The nanobody covers a patch of the DUF6314 domain-containing protein from Kushneria where strands present aromatic and aliphatic side chains, bordered by a glycine- and serine-rich loop, a short helix and several arginines.

Target sequence: MRTIASMEFHSRPGPGSHSGWAGRGQGKVDVESTQTPSGEIILRFHEQGRFTADETAGRAIPFNNVYRWTFLEDRLSLHHERRGIEEAVWLFDLIHDEHSSGLISAHPHPCGKDSYHACLKHDEYGLEMEWTIIGPVKNEHLHYRYYTHRN

Starting nanobody: QVQLVESGGGLAQAGGSLRLSCAASGRTIDDFGMAWFRQPPGKEREFVAAGRWSGDKTYYADSVKGRFTISRDNAKNTVYLQMNSLKPEDTAVYYCAALSGFPPIHPDEYDYWGQGTQVTVSS

Predicted complex (target, then binder):
């Protein structure tokens, strides 16, 4: 994860999604490494790029996100930090998936009225992550690929 | 940074109309999904209406469908909420909100919010 340098993703909302953000994004990742006071490793993925919705025939919009990955003894904890450390939001923890060599969200994590599920796989090129977010107006499915190479 | 300022609130009679405006500065609203929320007295903030940054899709809470219309004027960098057939239940502070970019990772992930404008509907 320290050597990640770029990312791409595909969003395919399902029935009932009000977002309408079907499309693809790509961008760079700048990884910042720090530690907790107790010595756990923290990696911050500073993600910046452009997203193109399927419906807009090539008009792209800029995006940025900050994801904080905290390496714990038996799990990987994920926070969303786009609005800074003091407004960071815990999303879920990832634990070993007994059905694969990857990681899976430990249990559904309510965030407001939404629930989050994810899985994370490692391969020779980087990381693959799938997200599912289900809520009253959400049915969001995201497929991320993280690469060690910048485009 | 973008700043959002709502206006057009006030007192209305049931069955009447009001139009709210949300003026944006700092960045063009072309780069945002734009929405209206409201907070009725003593209740949690609730969704009212949203439009995609392209303006090609709009979404409404069931309680306002057919009565309220969200729109935007990109030349004036302004988002509107036309409120028709007002009911006392529409009484609330109305907030304009903007979401920059993709995706909504959080249920409450509008990045920028206005200070709100009061709408009061009397019977």
């Amino acid at each position: 994860m320290r050597t990640i340098a770029s990312m791409e993703f595909h969003s395919r909302p399902g029935p009932g999604s009000h977002s309408g953000w079907a499309g693809r994004g790509q961008g760079k990742v700048d990884v910042e490494s720090t530690q907790t006071p107790s010595g756990e490793i923290i990696l911050r993925f500073h993600e910046q790029g452009r997203f193109t919705a399927d419906e807009t025939a090539g008009r792209a919009i800029p995006f940025n996100n900050v994801y904080r990955w905290t390496f714990l003894e038996d799990r990987l904890s994920l926070h969303h930090e786009r609005r800074g450390i003091e407004e960071a939001v815990w999303l879920f923890d990832l634990i070993h998936d007994e059905h694969s060599s990857g990681l899976i969200s430990a249990h559904p994590h309510p965030c407001g009225k939404d629930s989050y599920h994810a899985c994370l796989k490692h391969d020779e090129y980087g990381l693959e992550m799938e997200w599912t977010i289900i809520g009253p107006v959400k049915n969001e499915h995201l497929h991320y690929r993280y690469y060690t190479h910048r485009n | 940074q973008v700043q959002l300022v709502e206006s057009g609130g006030g007192l209305a009679q049931a069955g009447g109309s009001l139009r709210l405006s949300c003026a944006a500065s700092g960045r063009t609203i072309d780069d945002f999904g734009m929405a209206w929320f409201r907070q009725p007295p003593g209740k949690e903030r609730e969704f009212v209406a949203a439009g995609r940054w392209s303006g090609d899709k709009t979404y409404y809470a069931d309680s306002v469908k057919g009565r309220f219309t969200i729109s935007r004027d990109n030349a004036k960098n302004t988002v509107y909420l036309q409120m028709n057939s007002l009911k006392p239940e529409d009484t609330a502070v109305y907030y304009c909100a903007a979401l920059s970019g993709f995706p909504p990772i959080h249920p409450d992930e509008y990045d920028y919010w206005g200070q709100g404008t009061q709408v009061t509907v009397s019977s």

The structures and binding outcomes here are all computer predictions, not measurements. Numbering runs sequentially along each chain, without an antibody scheme. Swaps are always in the binder, and the residues they contact belong to the target.

The first candidate has leucine in place of Lys57, phenylalanine in place of Tyr59 and phenylalanine in place of Leu99. In CDR2, Lys57 grazes the target's Glu55, while Tyr59 rests on His18 and hydrogen-bonds to its backbone. Leu99, in CDR3, brushes Arg82. This is a poorer predicted binder than the start, with no reliable pose to inspect. Phenylalanine cannot make the hydroxyl hydrogen bond of Tyr59, which may matter, but the swaps cannot be separated.

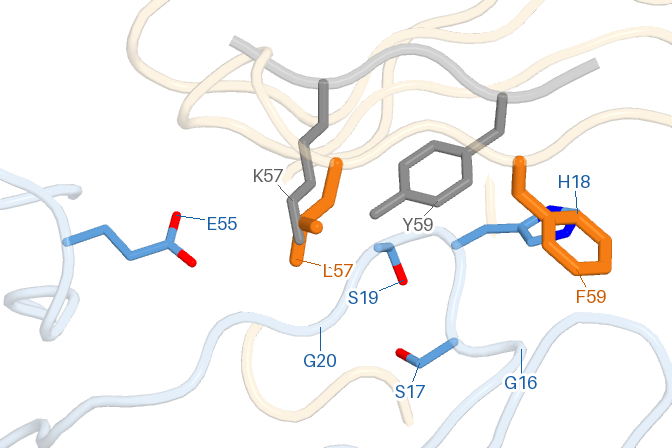
Phenylalanine in place of Tyr59 and leucine in place of Lys57 near the target's His18 and Glu55, with old side chains gray, new ones orange and target residues blue. Each close-up shows one of several predicted models, with close polar atoms joined by dashes; the description keeps to bonds found in a majority of the models.

Again from the start, a candidate takes threonine in place of Gly33, methionine in place of Trp53 and isoleucine in place of Phe102. Gly33 has no steady partner, Trp53 lies against Trp21, Thr56, Arg59 and Ile61, and Phe102 against Phe9, Trp21, Phe51 and Leu142. The set is predicted to stabilize the complex and becomes the running best. Thr33 skims His18 and Ser19, Met53 keeps Trp21 and Thr56, and Ile102 meets Trp21, Phe51, Ile61 and Phe63. Smaller hydrophobic side chains may nest more easily in this aromatic patch, though the credit is shared.

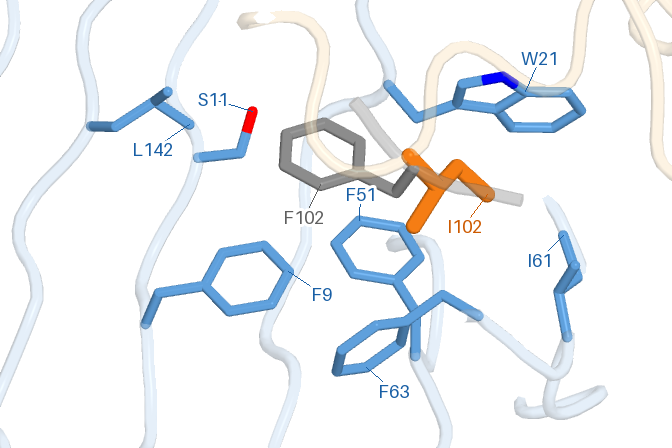
Isoleucine in place of Phe102, among the target's Phe9, Trp21, Phe51, Ile61 and Phe63.

Next come aspartate in place of Gly101, proline in place of Ile105 and glycine in place of His106. Gly101 lies lightly by Ser19 and Trp21. Ile105 packs against Tyr67, Trp131, Ile133 and Leu142, and His106 leans on His80 while its backbone bonds to Tyr116 and Lys138. The candidate is expected to be a weaker binder than the running best. Asp101 gains nothing, Gly106 makes only glancing contact, and Pro105 keeps just a backbone bond to Tyr116. Emptying the hydrophobic pocket around position 105 is a plausible cost.

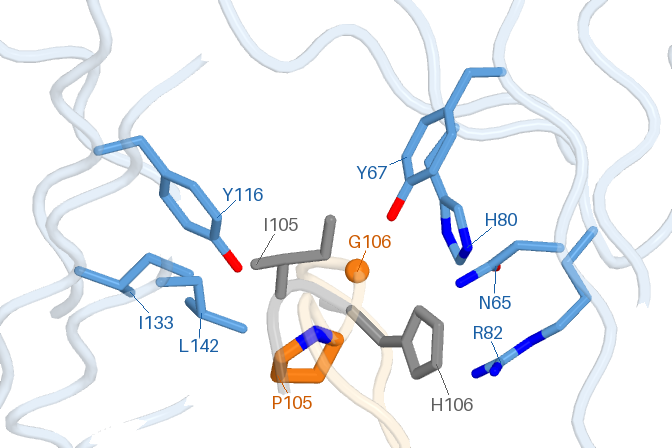
Proline in place of Ile105 and glycine in place of His106, near the target's Tyr67, His80 and Tyr116.

Another candidate carries glutamate in place of Thr33, leucine in place of Met53 and glycine in place of Tyr110. Thr33 skims His18 and Ser19, Met53 sits on Trp21 and Thr56, and Tyr110 grazes Arg83. It is a far poorer predicted binder, and its placement is uncertain. A charge at position 33 or a floppier CDR3 could be responsible, but there are no dependable contacts to decide by.

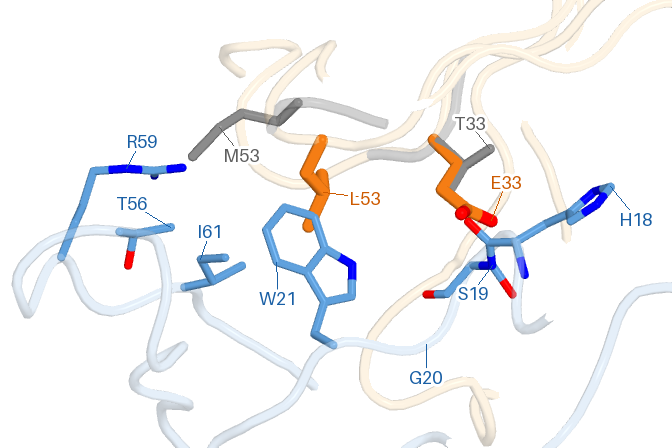
Glutamate in place of Thr33 and leucine in place of Met53, laid onto the earlier design's pose near the target's Ser19, Trp21 and Thr56.

Now consider asparagine in place of Asp31, glutamine in place of Ile105 and alanine in place of Pro107. Asp31 forms a salt bridge with Arg59 and touches Ile61, Ile105 fills its pocket, and Pro107 covers His80, Val89 and Cys111. These swaps are predicted to destabilize the complex, and no trustworthy pose emerges. Neutralizing a salt bridge and putting an amide in a greasy pocket are both possible reasons.

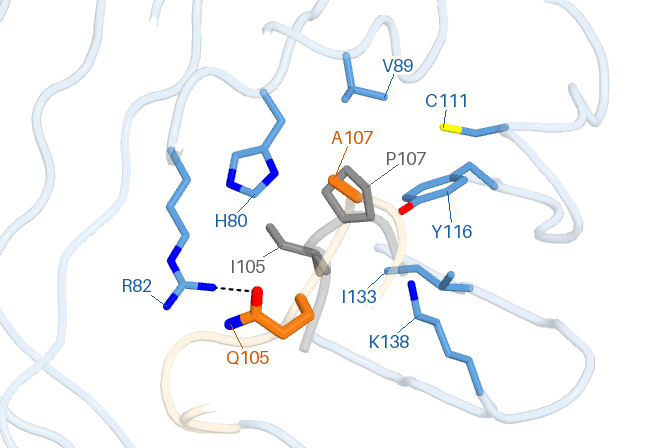
Glutamine in place of Ile105 and alanine in place of Pro107, with the target's His80, Val89, Cys111 and Ile133.

The next candidate has only glycine in place of His106, the residue that leans on His80 and makes backbone bonds to Tyr116 and Lys138. It is a better predicted binder and becomes the running best. Gly106 keeps both bonds. Elsewhere the binder's Ser54 gains a hydrogen bond to Glu55, the Ile102 backbone gains one to Asn65, and Pro104 reaches Ser19, although Ile102 leaves Phe63. The backbone seems to do the work at 106, and removing the side chain may let the loop settle. That points to Asp101 or Pro105 as the problem in the earlier set containing this glycine.

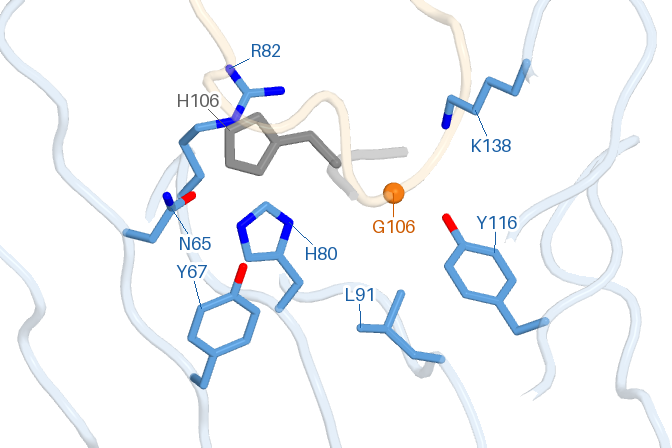
Glycine in place of His106, beside the target's His80, Tyr116 and Lys138.

With histidine in place of Ser54, the swap falls on the CDR2 residue that now hydrogen-bonds to Glu55. Expect a weaker binder than the running best. His54 packs against Trp21 and Thr56 but loses the hydrogen bond, which suggests that a small hydroxyl serves better here than added ring surface.

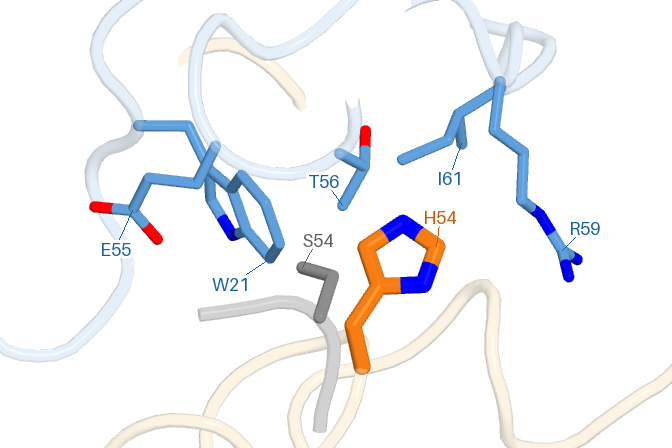
Histidine in place of Ser54, near the target's Trp21, Glu55 and Thr56.

The following candidate combines tryptophan in place of Asp30, tyrosine in place of Gly101 and valine in place of Pro103. Asp30 has a backbone hydrogen bond with Arg59, Gly101 brushes Arg82, and Pro103 lies on Phe9 and Leu142. The result is a poorer predicted binder. Trp30 lies against Arg59, Tyr101 finds no lasting partner, and Val103 keeps only Leu142. A few contacts appear elsewhere, but the recently gained bonds to Glu55 and Asn65 disappear, so the extra bulk may be displacing the loops.

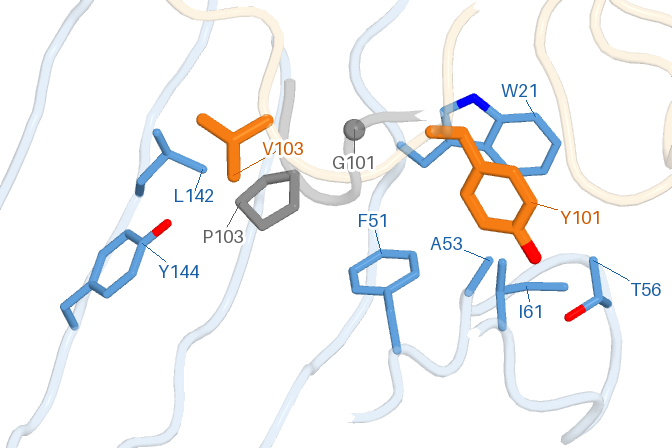
Tyrosine in place of Gly101 and valine in place of Pro103, with the old binder laid onto the new pose, near the target's Trp21, Phe51 and Leu142.

Then there is tyrosine in place of Leu99, which only skims Ser19 and Arg82. This swap is predicted to stabilize the complex and joins the running best. Tyr99 packs against Ser19, while the binder's Arg52 picks up Gly20 and its Tyr59 picks up Gly16. The longer, flat side chain probably helps seat the binder along this target loop, even though the binder's Asp56 now sits near the like-charged Glu55.

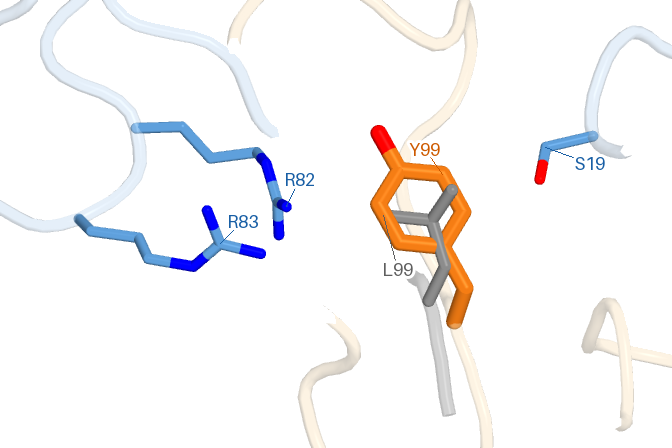
Tyrosine in place of Leu99, with the target's Ser19, Arg82 and Arg83.

One candidate brings together asparagine in place of Asp56, phenylalanine in place of Tyr99 and arginine in place of Gly101. Asp56 is the acid near Glu55, Tyr99 rests on Ser19, and Gly101 grazes Ser19 and Arg82. It is expected to bind more weakly. Asn56 has no steady contact and Phe99 still covers Ser19. Arg101 reaches His80 but puts a positive charge beside Arg82 and Arg83, and that repulsion may outweigh any relief at 56.

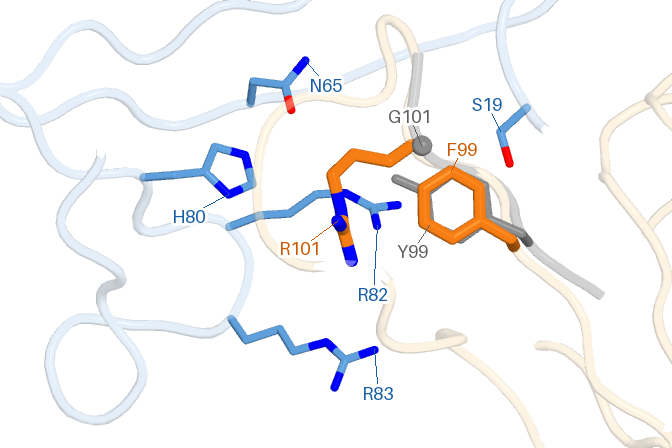
Arginine in place of Gly101 and phenylalanine in place of Tyr99, near the target's Ser19, His80, Arg82 and Arg83.

Next are tryptophan in place of Met53, asparagine in place of Gly106 and glutamate in place of Asp108. Met53 has no consistent contact in this model, and Gly106 makes its backbone bonds. Asp108, close to the target's Asp114, touches Val137 and pairs with Lys138. This is a much poorer predicted binder. Trp53 meets Trp21, Ala53 and Thr56 of the target, Asn106 presses on His80 and loses its Tyr116 bond, and Glu108 switches to Arg83. Renewed bulk at 53 and 106 and the lost Lys138 salt bridge could each contribute.

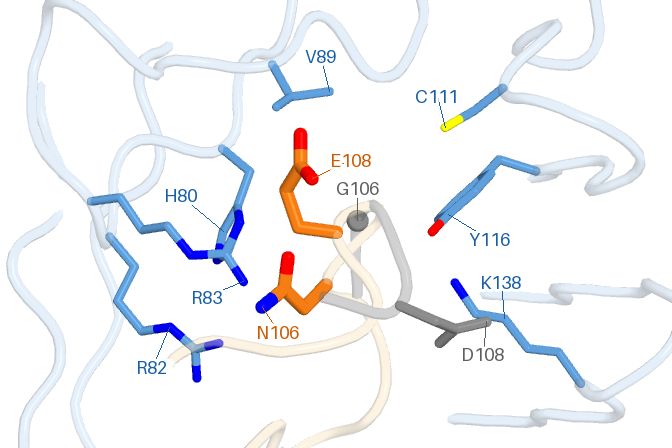
Asparagine in place of Gly106 and glutamate in place of Asp108, near the target's His80, Arg83, Tyr116 and Lys138.

A single swap follows, aspartate in place of Thr33, which by now packs against Ser19. It is predicted to destabilize the complex severely. Asp33 touches and hydrogen-bonds to Trp21, but the pose shifts: the binder's Phe47 leaves His18, and its Arg52 leaves Gly20 and Trp21. A carboxylate is probably costly to bury against this loop, which also fits the earlier candidate with glutamate here.

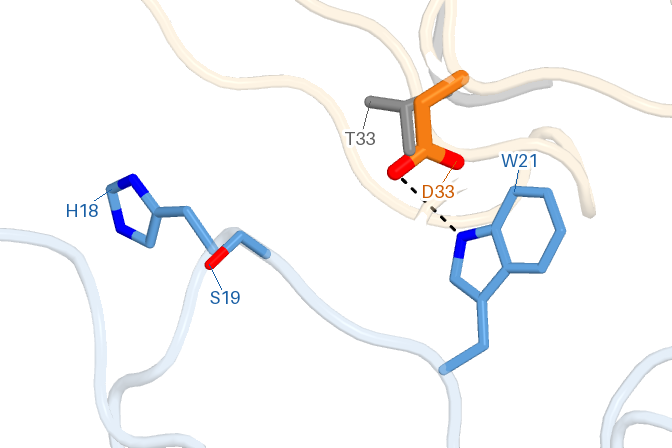
Aspartate in place of Thr33, beside the target's His18, Ser19 and Trp21.

Take now glutamine in place of Tyr99, threonine in place of Pro103 and leucine in place of Ile105. Tyr99 covers Ser19, Pro103 meets Phe9 and Leu142, and Ile105 contacts Tyr67, His80, Leu91, Trp131 and Leu142. The candidate is expected to be a far weaker binder. Gln99 hydrogen-bonds to Ser19 and Thr103 to Asn65. Leu105 makes backbone bonds to Tyr116 and Lys138 but packs only against His80. The new polar bonds apparently do not repay the lost hydrophobic packing.

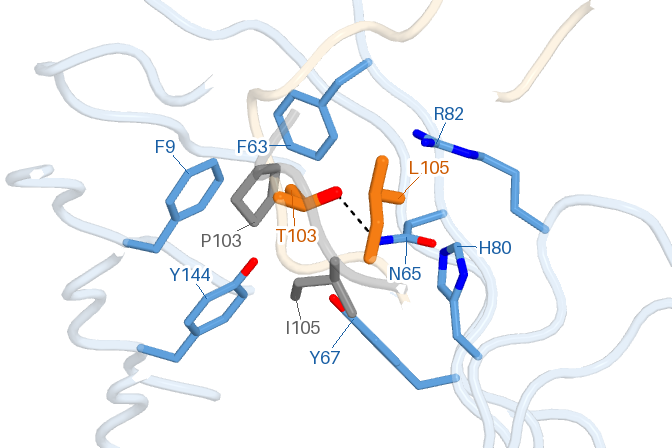
Leucine in place of Ile105 and threonine in place of Pro103, with the target's Phe9, Asn65, Tyr67 and His80.

Another set is aspartate in place of Thr28, arginine in place of Lys57 and serine in place of Pro107. Thr28 brushes Arg59, Lys57 has no steady partner, and Pro107 rests on Val89. It gives a better predicted binder, and all three swaps enter the running best. Asp28 forms a salt bridge with Arg59, while Arg57 skims Pro13, Gly14 and Ser17, and Ser107 skims Arg83 and Val89. The added charge pair is the likeliest reason, although it is not tested alone.

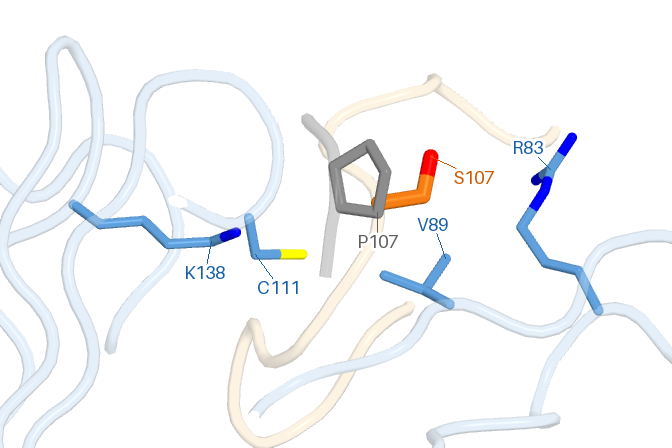
Serine in place of Pro107, near the target's Arg83, Val89 and Cys111.

Staying in CDR1, a candidate has glutamate in place of Arg27, which lightly touches Ile61 and Pro62. This is predicted to destabilize the complex. Glu27 finds no partner, and the binder loses its Asp28 bridge to Arg59 and its Ser100 bond to Arg82. One more acid in an already acidic loop may alter its shape, though the contacts leave the cause unclear.

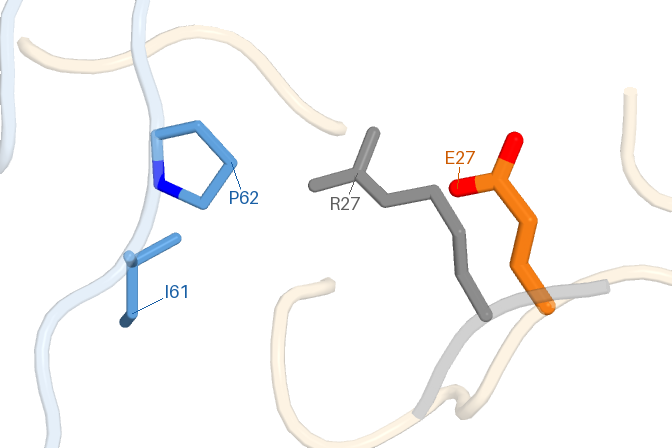
Glutamate in place of Arg27, beside the target's Ile61 and Pro62.

Then come asparagine in place of Arg57, aspartate in place of Tyr110 and threonine in place of Asp111. Arg57 skims the loop around Gly14, Tyr110 grazes Arg83, and Asp111 forms salt bridges with Arg82 and Arg83. A much weaker binder is expected, with no dependable pose. Removing the Asp111 charge is an obvious suspect, but both candidates that replace Tyr110 fare very poorly, so its ring may help support CDR3.

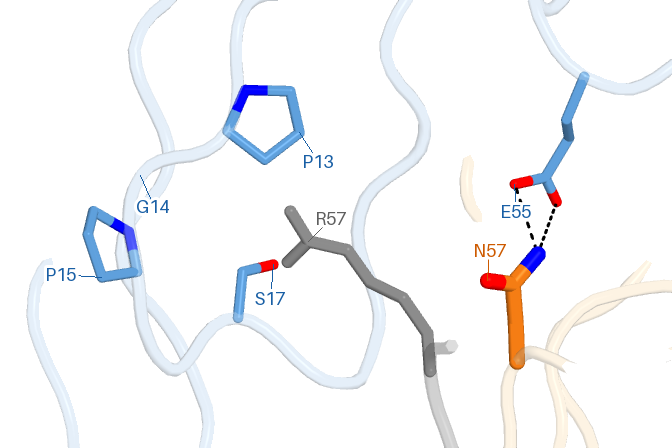
Asparagine in place of Arg57, near the target's Pro13, Gly14 and Ser17.

The next candidate puts phenylalanine in place of Ile105, which sits among Tyr67, His80, Leu91, Trp131 and Leu142 and has a backbone bond to His80. It is a far poorer predicted binder. Phe105 stays in the pocket and reaches Ile133 and Tyr144, but loses Leu91 and the backbone bond. The binder's Ser54 and Ser100 also lose their hydrogen bonds. Taken with proline, glutamine and leucine at this position, that suggests the pocket selects for isoleucine's shape as well as its hydrophobicity.

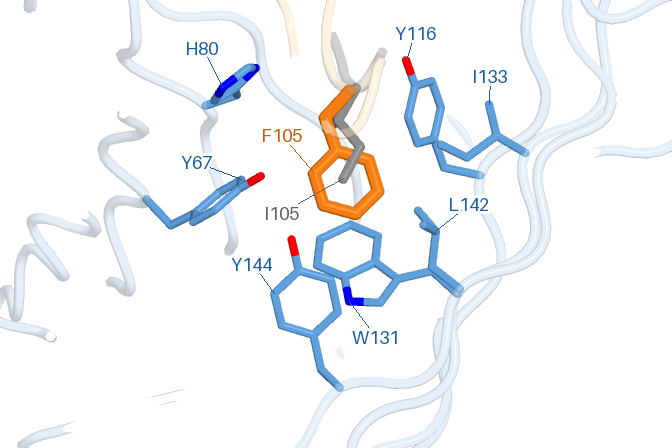
Phenylalanine in place of Ile105, among the target's Tyr67, His80, Trp131, Ile133, Leu142 and Tyr144.

The best design overall carries Asp28, Thr33, Met53, Arg57, Tyr99, Ile102, Gly106 and Ser107. It is a far better predicted binder than the start, with a confidently modelled interface.

Final nanobody: QVQLVESGGGLAQAGGSLRLSCAASGRDIDDFTMAWFRQPPGKEREFVAAGRMSGDRTYYADSVKGRFTISRDNAKNTVYLQMNSLKPEDTAVYYCAAYSGIPPIGSDEYDYWGQGTQVTVSS

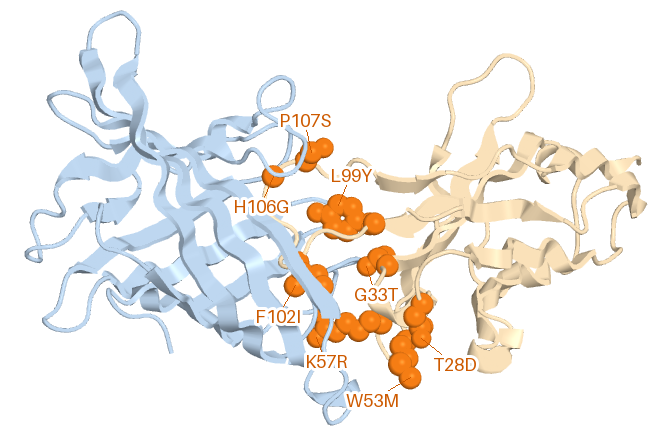
The whole final complex, with the target pale blue, the binder pale orange and side chains that differ from the start as orange spheres.

For this target, the predictions favor a compact hydrophobic CDR3 tip: Ile102 against Phe51, Ile61 and Phe63, Pro103 against Phe9 and Leu142, and Ile105 in the pocket lined by Tyr67 and Trp131. Glycine suits binder position 106, where the backbone bonds to Tyr116 and Lys138. Along the target loop from Gly16 to Trp21, the favored binder has a neutral Thr33, tyrosines at 59 and 99, and Arg52 bonding to the backbone, with Met53 on Trp21 and a small Ser54 facing Glu55. Its acids meet the basic rim: Asp28 and Asp31 at Arg59, Asp108 at Lys138, Glu109 at Arg83, and Asp111 at Arg82 and Arg83.

The single swaps argue against an acid at binder position 27 or 33, histidine at 54 or 106, and phenylalanine at 105. Less certainly, since the evidence comes from combined swaps, the predictions also favor leaving Gly101 and Tyr110 alone and keeping positive charge away from the target's Arg82 and Arg83.